Scientist: The target is a DUF6457 domain-containing protein from Dermabacter: MSPKADDPAMIEALQRFIDASAEDSGFTPTFTEDDRDLILSLTGVAAHTVVRPAGPFAAMAVGYLVGSGRAKTWADAHDQVKRFVRAYIGDPVEGDQ

The starting design is an 85-residue minibinder: KKKKKKKKKKLLKKAIKEILEIIREMKEDFDDDDDDEEVLEDLSVFEFMFEFIEEAVEKDDENLNIYIGIFIGLAVAFASFISNS

The predicted pose of the binder on its target:
């Protein structure tokens, strides 16, 4: 059977991967079902409102912010990328003024 | 004592390779009989992005945490994609 985004085994595997990384480097954000849901929501918004490939790019941007330390949590990274996407799609309305 | 960067790099490369294997098998199955060109295009975008990380990890040991973060984000997005396919 194919793995699913809401599969508890996937969350556990991703958390184990994060924990293994943290042992040497201090990279320690926890990854929860809420964090997964935020990423999924953002990918859907980006893919629908910008262009289909923007979904995976947005997910990549969230991961970049966490991995680089520019965001301390997955939720913070999500908020940063979401603000960028909203500014991108909202600029035409404000620019018309 | 030896640094554990080599172990983390190996773990990440293995995870990427496994996902790329899945993507390539899915694309082979979609080749002739599948009706949704958009799904095939989406698979190609994921393949490109995971290949990009694979190449970056190979040439750059100093930003491994960045590549780990990117991988997790993409893996979540990919798992959602295959759940809806």
């Amino acid at each position: 059977m194919s793995p699913k985004a809401d599969d508890p085994a996937m969350i556990e595997a991703l958390q184990r991967f994060i924990d293994a990384s943290a042992e040497d480097s201090g990279f320690t954000p926890t990854f929860t079902e809420d964090d997964r849901d935020l990423i999924l929501s953002l990918t859907g918004v980006a893919a629908h409102t910008v262009v289909r490939p923007a979904g995976p790019f947005a997910a990549m941007a969230v991961g970049y912010l966490v991995g680089s330390g520019r965001a301390k949590t997955w939720a913070d990274a999500h908020d940063q990328v979401k603000r960028f996407v909203r500014a991108y799609i909202g600029d035409p309305v404000e620019g018309d003024q | 004592k030896k640094k554990k960067k080599k172990k983390k790099k190996k773990l990440l490369k293995k995870a990427i390779k496994e996902i790329l294997e899945i993507i390539r098998e899915m694309k082979e199955d979609f080749d002739d009989d599948d009706d949704d060109e958009e799904v095939l295009e989406d698979l190609s975008v994921f393949e490109f992005m995971f290949e990009f990380i694979e190449e970056a990890v190979e040439k750059d040991d100093e930003n491994l945490n960045i590549y780990i973060g990117i991988f997790i984000g993409l893996a979540v997005a990919f798992a959602s994609f295959i759940s809806n396919s």

How does it sit?

Colleague: Binder helix 3 lies along a hydrophobic surface that includes target F17, F31, L40, M60 and Y64. Helix 2 covers target P53, P56 and F57, with its E38 and D42 forming salt bridges to target R52. Helix 1 touches target F17 and D24. The structures and every effect on binding are computed predictions, not measurements.

Scientist: Should K8H/L11A be considered a gain-of-binding mutant?

Colleague: No, it is predicted to be neutral. On helix 1, H8 packs against target D24 and S25, which lysine only grazed, and hydrogen-bonds to the D24 backbone. A11 gives up most of leucine's contact with target F17. The effects may cancel, and the starting design remains the running best.

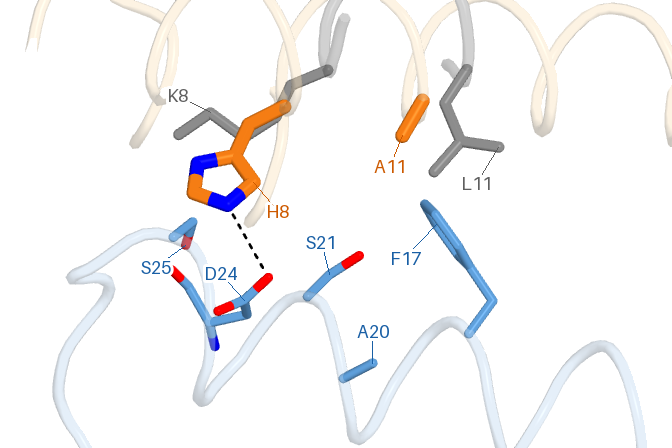
K8H/L11A near target F17, D24 and S25, with old side chains gray, new ones orange and target residues blue. Only one of the repeated predictions is pictured each time, with dashes for its possible hydrogen bonds; the text goes by what most predictions agree on, which may be fewer bonds.

Scientist: Does F71H/G73R show enhanced affinity over the running best?

Colleague: No, predicted affinity is greatly diminished, with no reliable bound arrangement. On helix 3, F71 rested against target F17, and G73 lay close to target I39 and A59. A more polar ring and a long, charged side chain may both suit that greasy surface poorly.

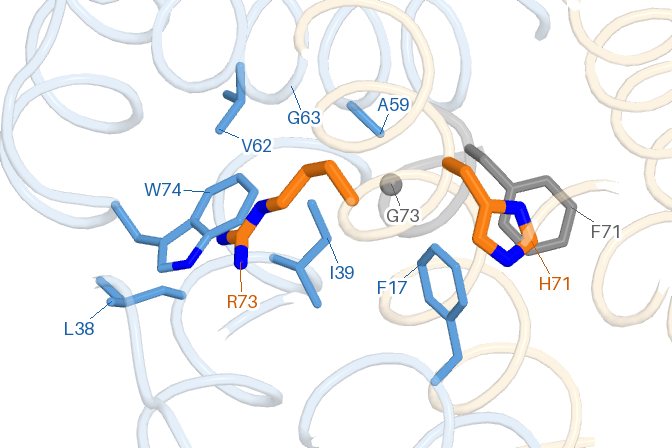
F71H/G73R with target F17, I39 and A59.

Scientist: What would you expect from M49I/G73T?

Colleague: Expect much weaker binding. T73 adds packing around target I39, A59 and W74, plus a hydrogen bond to the A59 backbone. But on helix 2, I49 loses methionine's hold on target P56 and F57, and both salt bridges to target R52 vanish. Isoleucine may lack the reach, or threonine may wedge the surfaces apart.

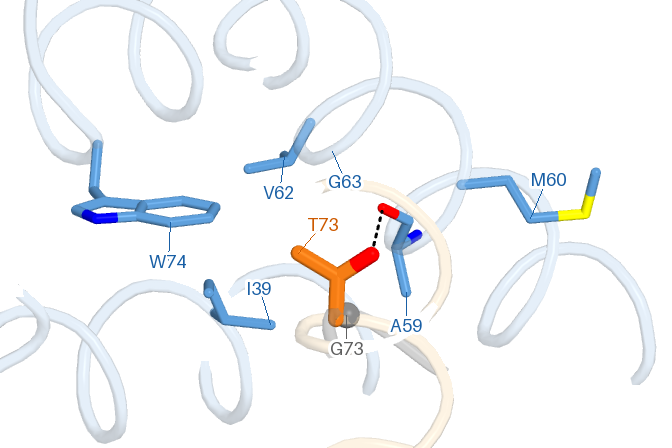
G73T among target I39, A59, V62, G63 and W74.

Scientist: Does I70W/A77Q bind less or more avidly than the running best?

Colleague: Less avidly, by prediction. On helix 3, W70 meets target M60 and Y64, as isoleucine did. Q77 hydrogen-bonds to target T43, which alanine hardly reached, and presses on target G55 and P56. The contacts don't explain the loss, though the added bulk may fit badly.

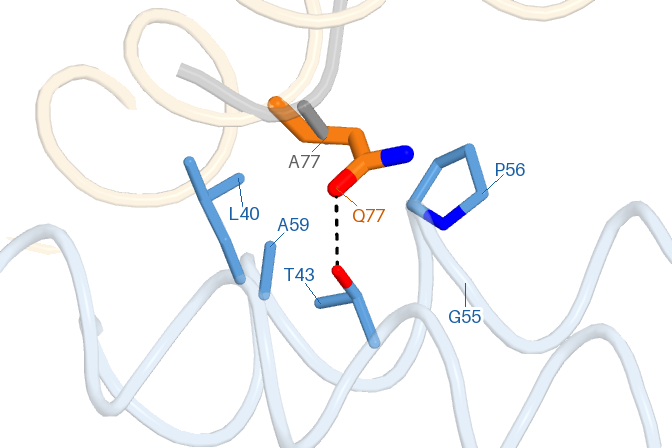
A77Q beside target T43, G55 and P56.

Scientist: Would I70M/S80G disrupt binding?

Colleague: No, it enhances predicted binding and becomes the running best. M70 keeps target M60 and Y64 as partners, while G80, further along helix 3, nearly lets go of target L40. Target M60 gains binder I53 as a neighbour and loses binder L74. A flexible methionine and a smaller residue at 80 might let the helix settle better, but neither can be credited alone.

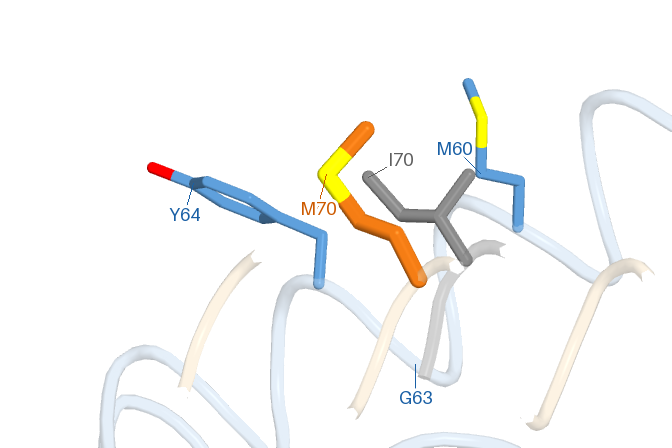
I70M against target M60 and Y64.

Scientist: Is I72Y/F78L a gain-of-binding mutant?

Colleague: No, it is predicted to lose binding. Y72 keeps isoleucine's contacts with target I18 and W74, adds target F17 and hydrogen-bonds to the I18 backbone. L78 reaches target M10, where phenylalanine had no consistent partner. These extra helix 3 contacts don't account for a loss, though tyrosine may be too large for its hydrophobic niche.

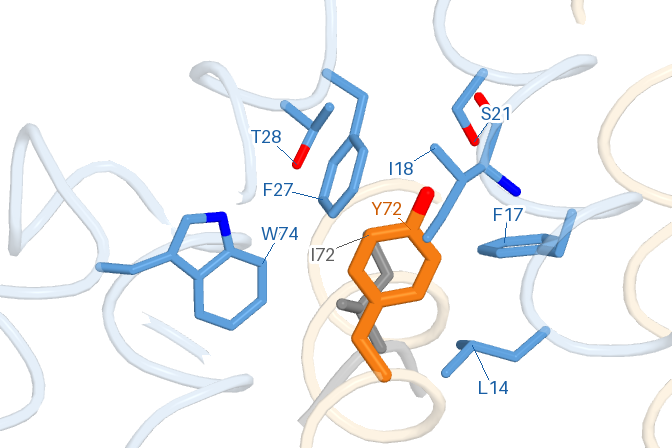
I72Y among target F17, I18 and W74.

Scientist: Does I22M/A77L have higher affinity than the running best?

Colleague: No, computed affinity is far lower. Helix 1's M22 finds target A9 and M10, where isoleucine made no lasting contact. L77 presses on target T43, P56 and A59, which alanine only brushed. The binder shifts, losing E38's salt bridge and M70's contact with target M60. Leucine may be propping helix 3 away.

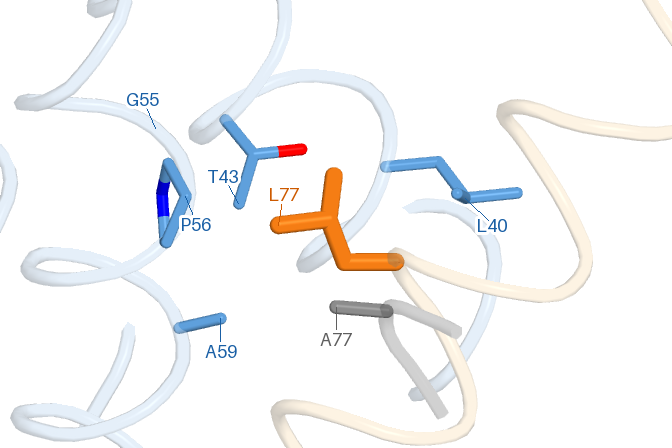
A77L beside target T43, P56 and A59.

Scientist: What should happen with E38D/M70E?

Colleague: Expect roughly unchanged binding, so the running best stays. The shorter D38 loses packing against target R52 but keeps the salt bridge, suggesting that charge matters most there. E70 still lies against target M60 and Y64, perhaps using its methylene groups as methionine does.

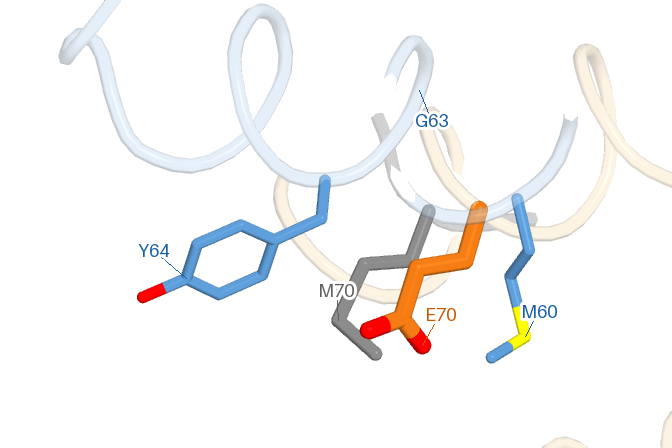
M70E against target M60 and Y64.

Scientist: Does V45T/F46Y bind less or more avidly?

Colleague: About equally in the prediction, and it isn't kept. On helix 2, T45 covers target P53 and P56 as valine did, and Y46 retains phenylalanine's contact with P56. Both preserve roughly the old shape, which may be what these prolines need.

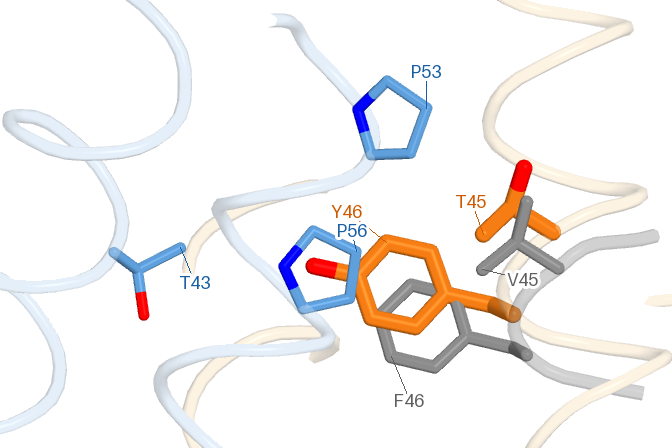
V45T/F46Y beside target P53 and P56.

Scientist: Would K8R/I19V disrupt binding?

Colleague: No, predicted binding looks undisturbed, and the running best stands. R8 packs against target D24, which lysine skimmed, but forms no salt bridge. V19 picks up target M10, where isoleucine had no regular partner, while binder I68 loses target S21. These conservative helix 1 mutations seem only to trade minor contacts.

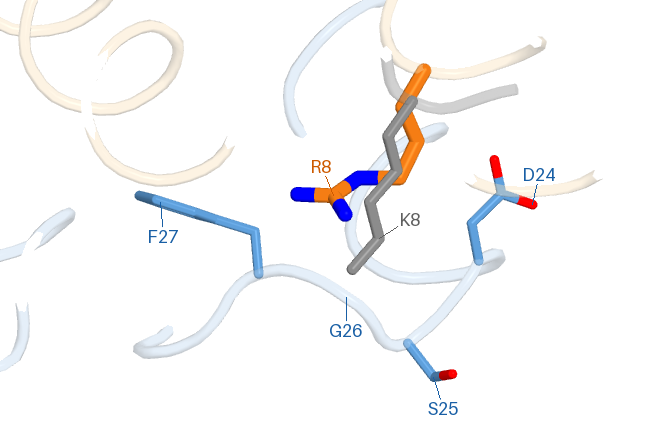
K8R near target D24 and S25.

Scientist: Should I22M/A77W count as a gain of binding?

Colleague: No, it is predicted to lose a great deal. M22 again reaches target M10, W77 puts a large ring against target T43 and P56 in place of alanine's light touch, and the binder moves. Glutamine, leucine and tryptophan at 77 all accompany losses, suggesting little room there, although none appears alone and the larger losses share I22M.

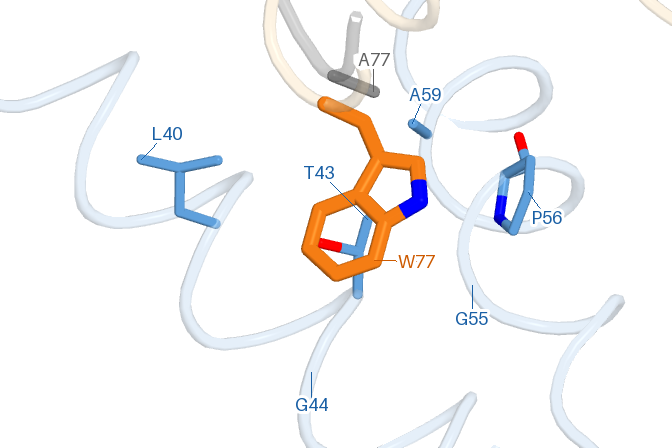
A77W beside target T43 and P56.

Scientist: Does L11K/I66T show enhanced affinity?

Colleague: No, modelled affinity is comparable, so it isn't carried forward. K11 lies against target A20, whereas leucine just grazed target S21. Early in helix 3, T66 keeps target Y64 but loses target S68. Both sites may be exposed enough to accept polar side chains.

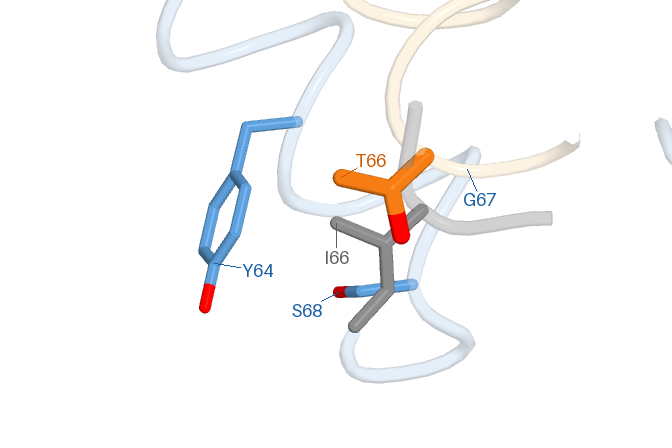
I66T near target Y64 and S68.

Scientist: What would you expect if E38I/V45I were applied?

Colleague: Much weaker binding is likely. Uncharged I38 cannot form a salt bridge with target R52, and I45 loses valine's packing on target P53 and P56. Binder D42 also loses its bridge, and binder F46 and M49 leave P56. Helix 2's grip seems to depend on the charge, the fit at 45, or both.

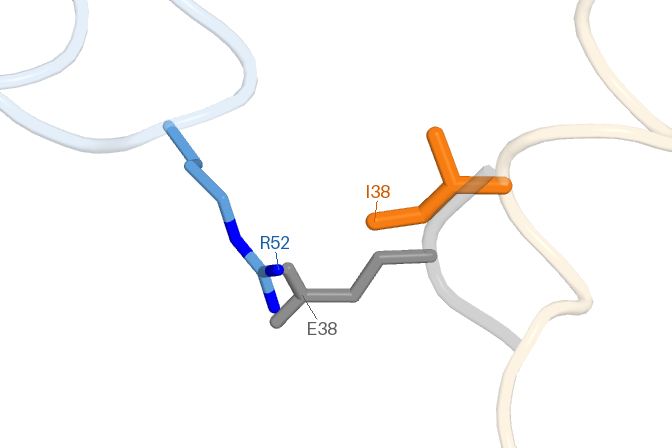
E38I near target R52, with the old binder laid onto the new pose.

Scientist: Is I19V/F78G the less or more avid binder?

Colleague: Far less avid, as modelled. V19 now meets target A13 and L14, and G78 only brushes target K4. The binder shifts and loses both bridges to target R52. Since I19V is tolerated alongside K8R, suspicion falls on F78G. Although F78 had no steady partner on the target, glycine could loosen helix 3 or the binder's own packing.

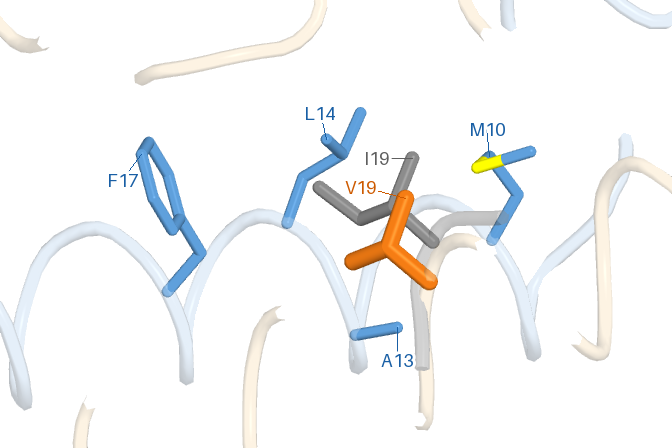
I19V near target A13 and L14, with the old binder laid onto the new pose.

Scientist: Would M49F/G73S disrupt binding?

Colleague: Yes, predicted binding is badly disrupted. F49 loses methionine's contacts with target P56, F57 and M60. S73 hydrogen-bonds to the backbone of target A59 and G63, but the binder moves and both bridges to target R52 break. This resembles M49I/G73T, so the site may need methionine's flexibility at 49, glycine's close approach at 73, or both.

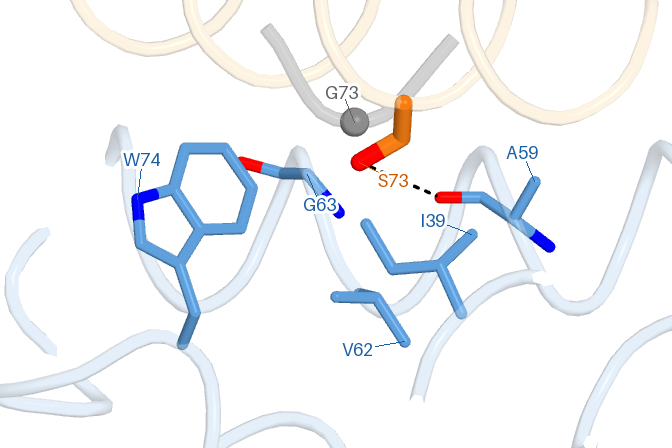
G73S beside target A59 and G63.

Scientist: Is F71W/V76T a gain-of-binding mutant?

Colleague: Yes, it gains predicted binding and becomes the running best. F71 had no stable target contact in the previous running best, whereas W71 spans target F17, I18 and S21. T76 keeps valine's contacts with target F31, R36, I39 and L40, and binder L11 settles against target D24 and S25. The broader ring plausibly fills spare space, though the mutations aren't separated.

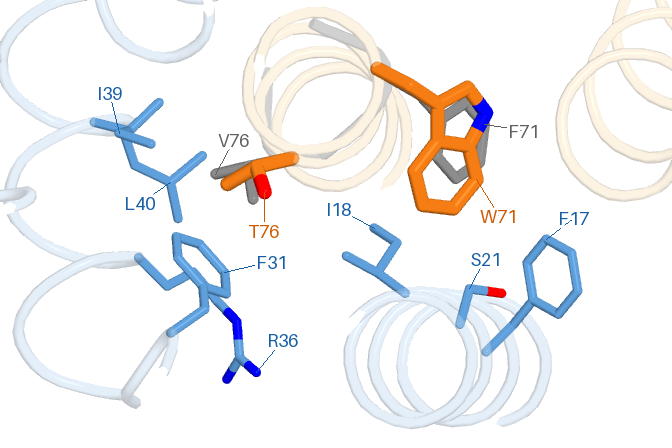
F71W/V76T with target F17, I18, S21, F31, R36, I39 and L40.

Scientist: Does D35F/T76I improve on the running best's affinity?

Colleague: No, computed affinity is diminished. In a binder loop, D35 only skimmed target M1, and F35 finds no lasting partner. I76 keeps target F31, I39 and L40 but loses target R36, while binder L11 leaves target D24 and S25. Isoleucine may overfill a spot that suits valine and threonine, or an exposed phenylalanine may be costly.

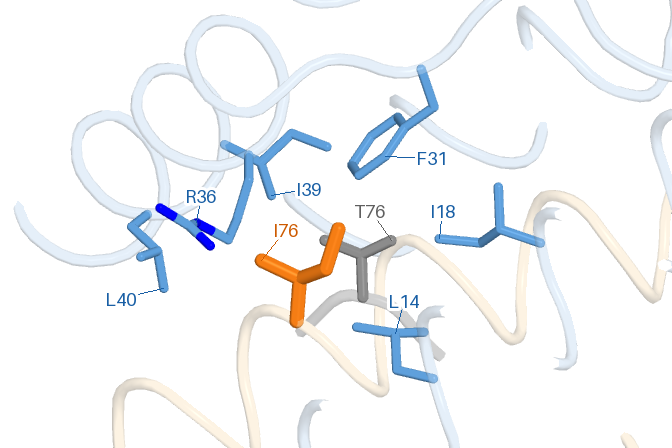
T76I among target F31, R36, I39 and L40.

Scientist: Which design is best overall?

Colleague: The one carrying I70M/F71W/V76T/S80G, which has a confidently modelled interface and is predicted to bind better than the start: KKKKKKKKKKLLKKAIKEILEIIREMKEDFDDDDDDEEVLEDLSVFEFMFEFIEEAVEKDDENLNIYIGMWIGLATAFAGFISNS

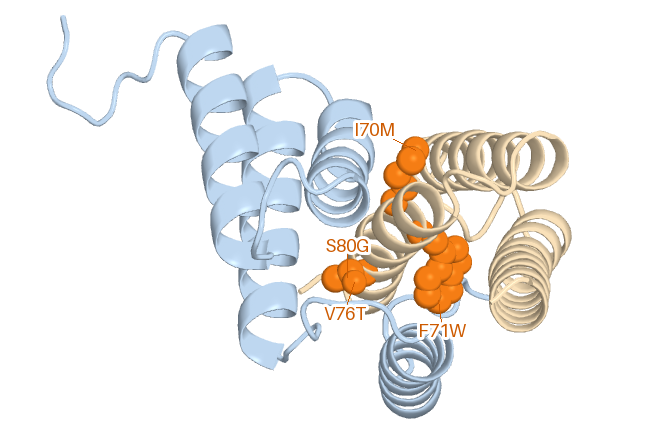
The final complex, with the target pale blue, the binder pale orange and side chains that differ from the start as orange spheres.

Scientist: So what does this target want from a binder?

Colleague: The predictions favor a close-fitting, largely hydrophobic helix 3. That means a broad aromatic at 71 against target F17 and I18, isoleucine at 72 by target W74, and a compact branched residue at 76 by target L40. They favor a flexible chain at 70 across target M60 and Y64, with small residues at 73, 77 and 80.

On helix 2, they favor acids at 38 and 42 facing target R52, a valine-sized residue at 45 and an aromatic at 46 by the target's prolines, and methionine at 49. Binder positions 8, 11 and 66 look more forgiving.

Because the mutations come in pairs, these preferences are inferences. The predictions argue against enlarging 73 or 77, replacing M49, removing the charge at 38 or putting glycine at 78, and against new contacts that come at the expense of helix 2's hold on target R52 and P56.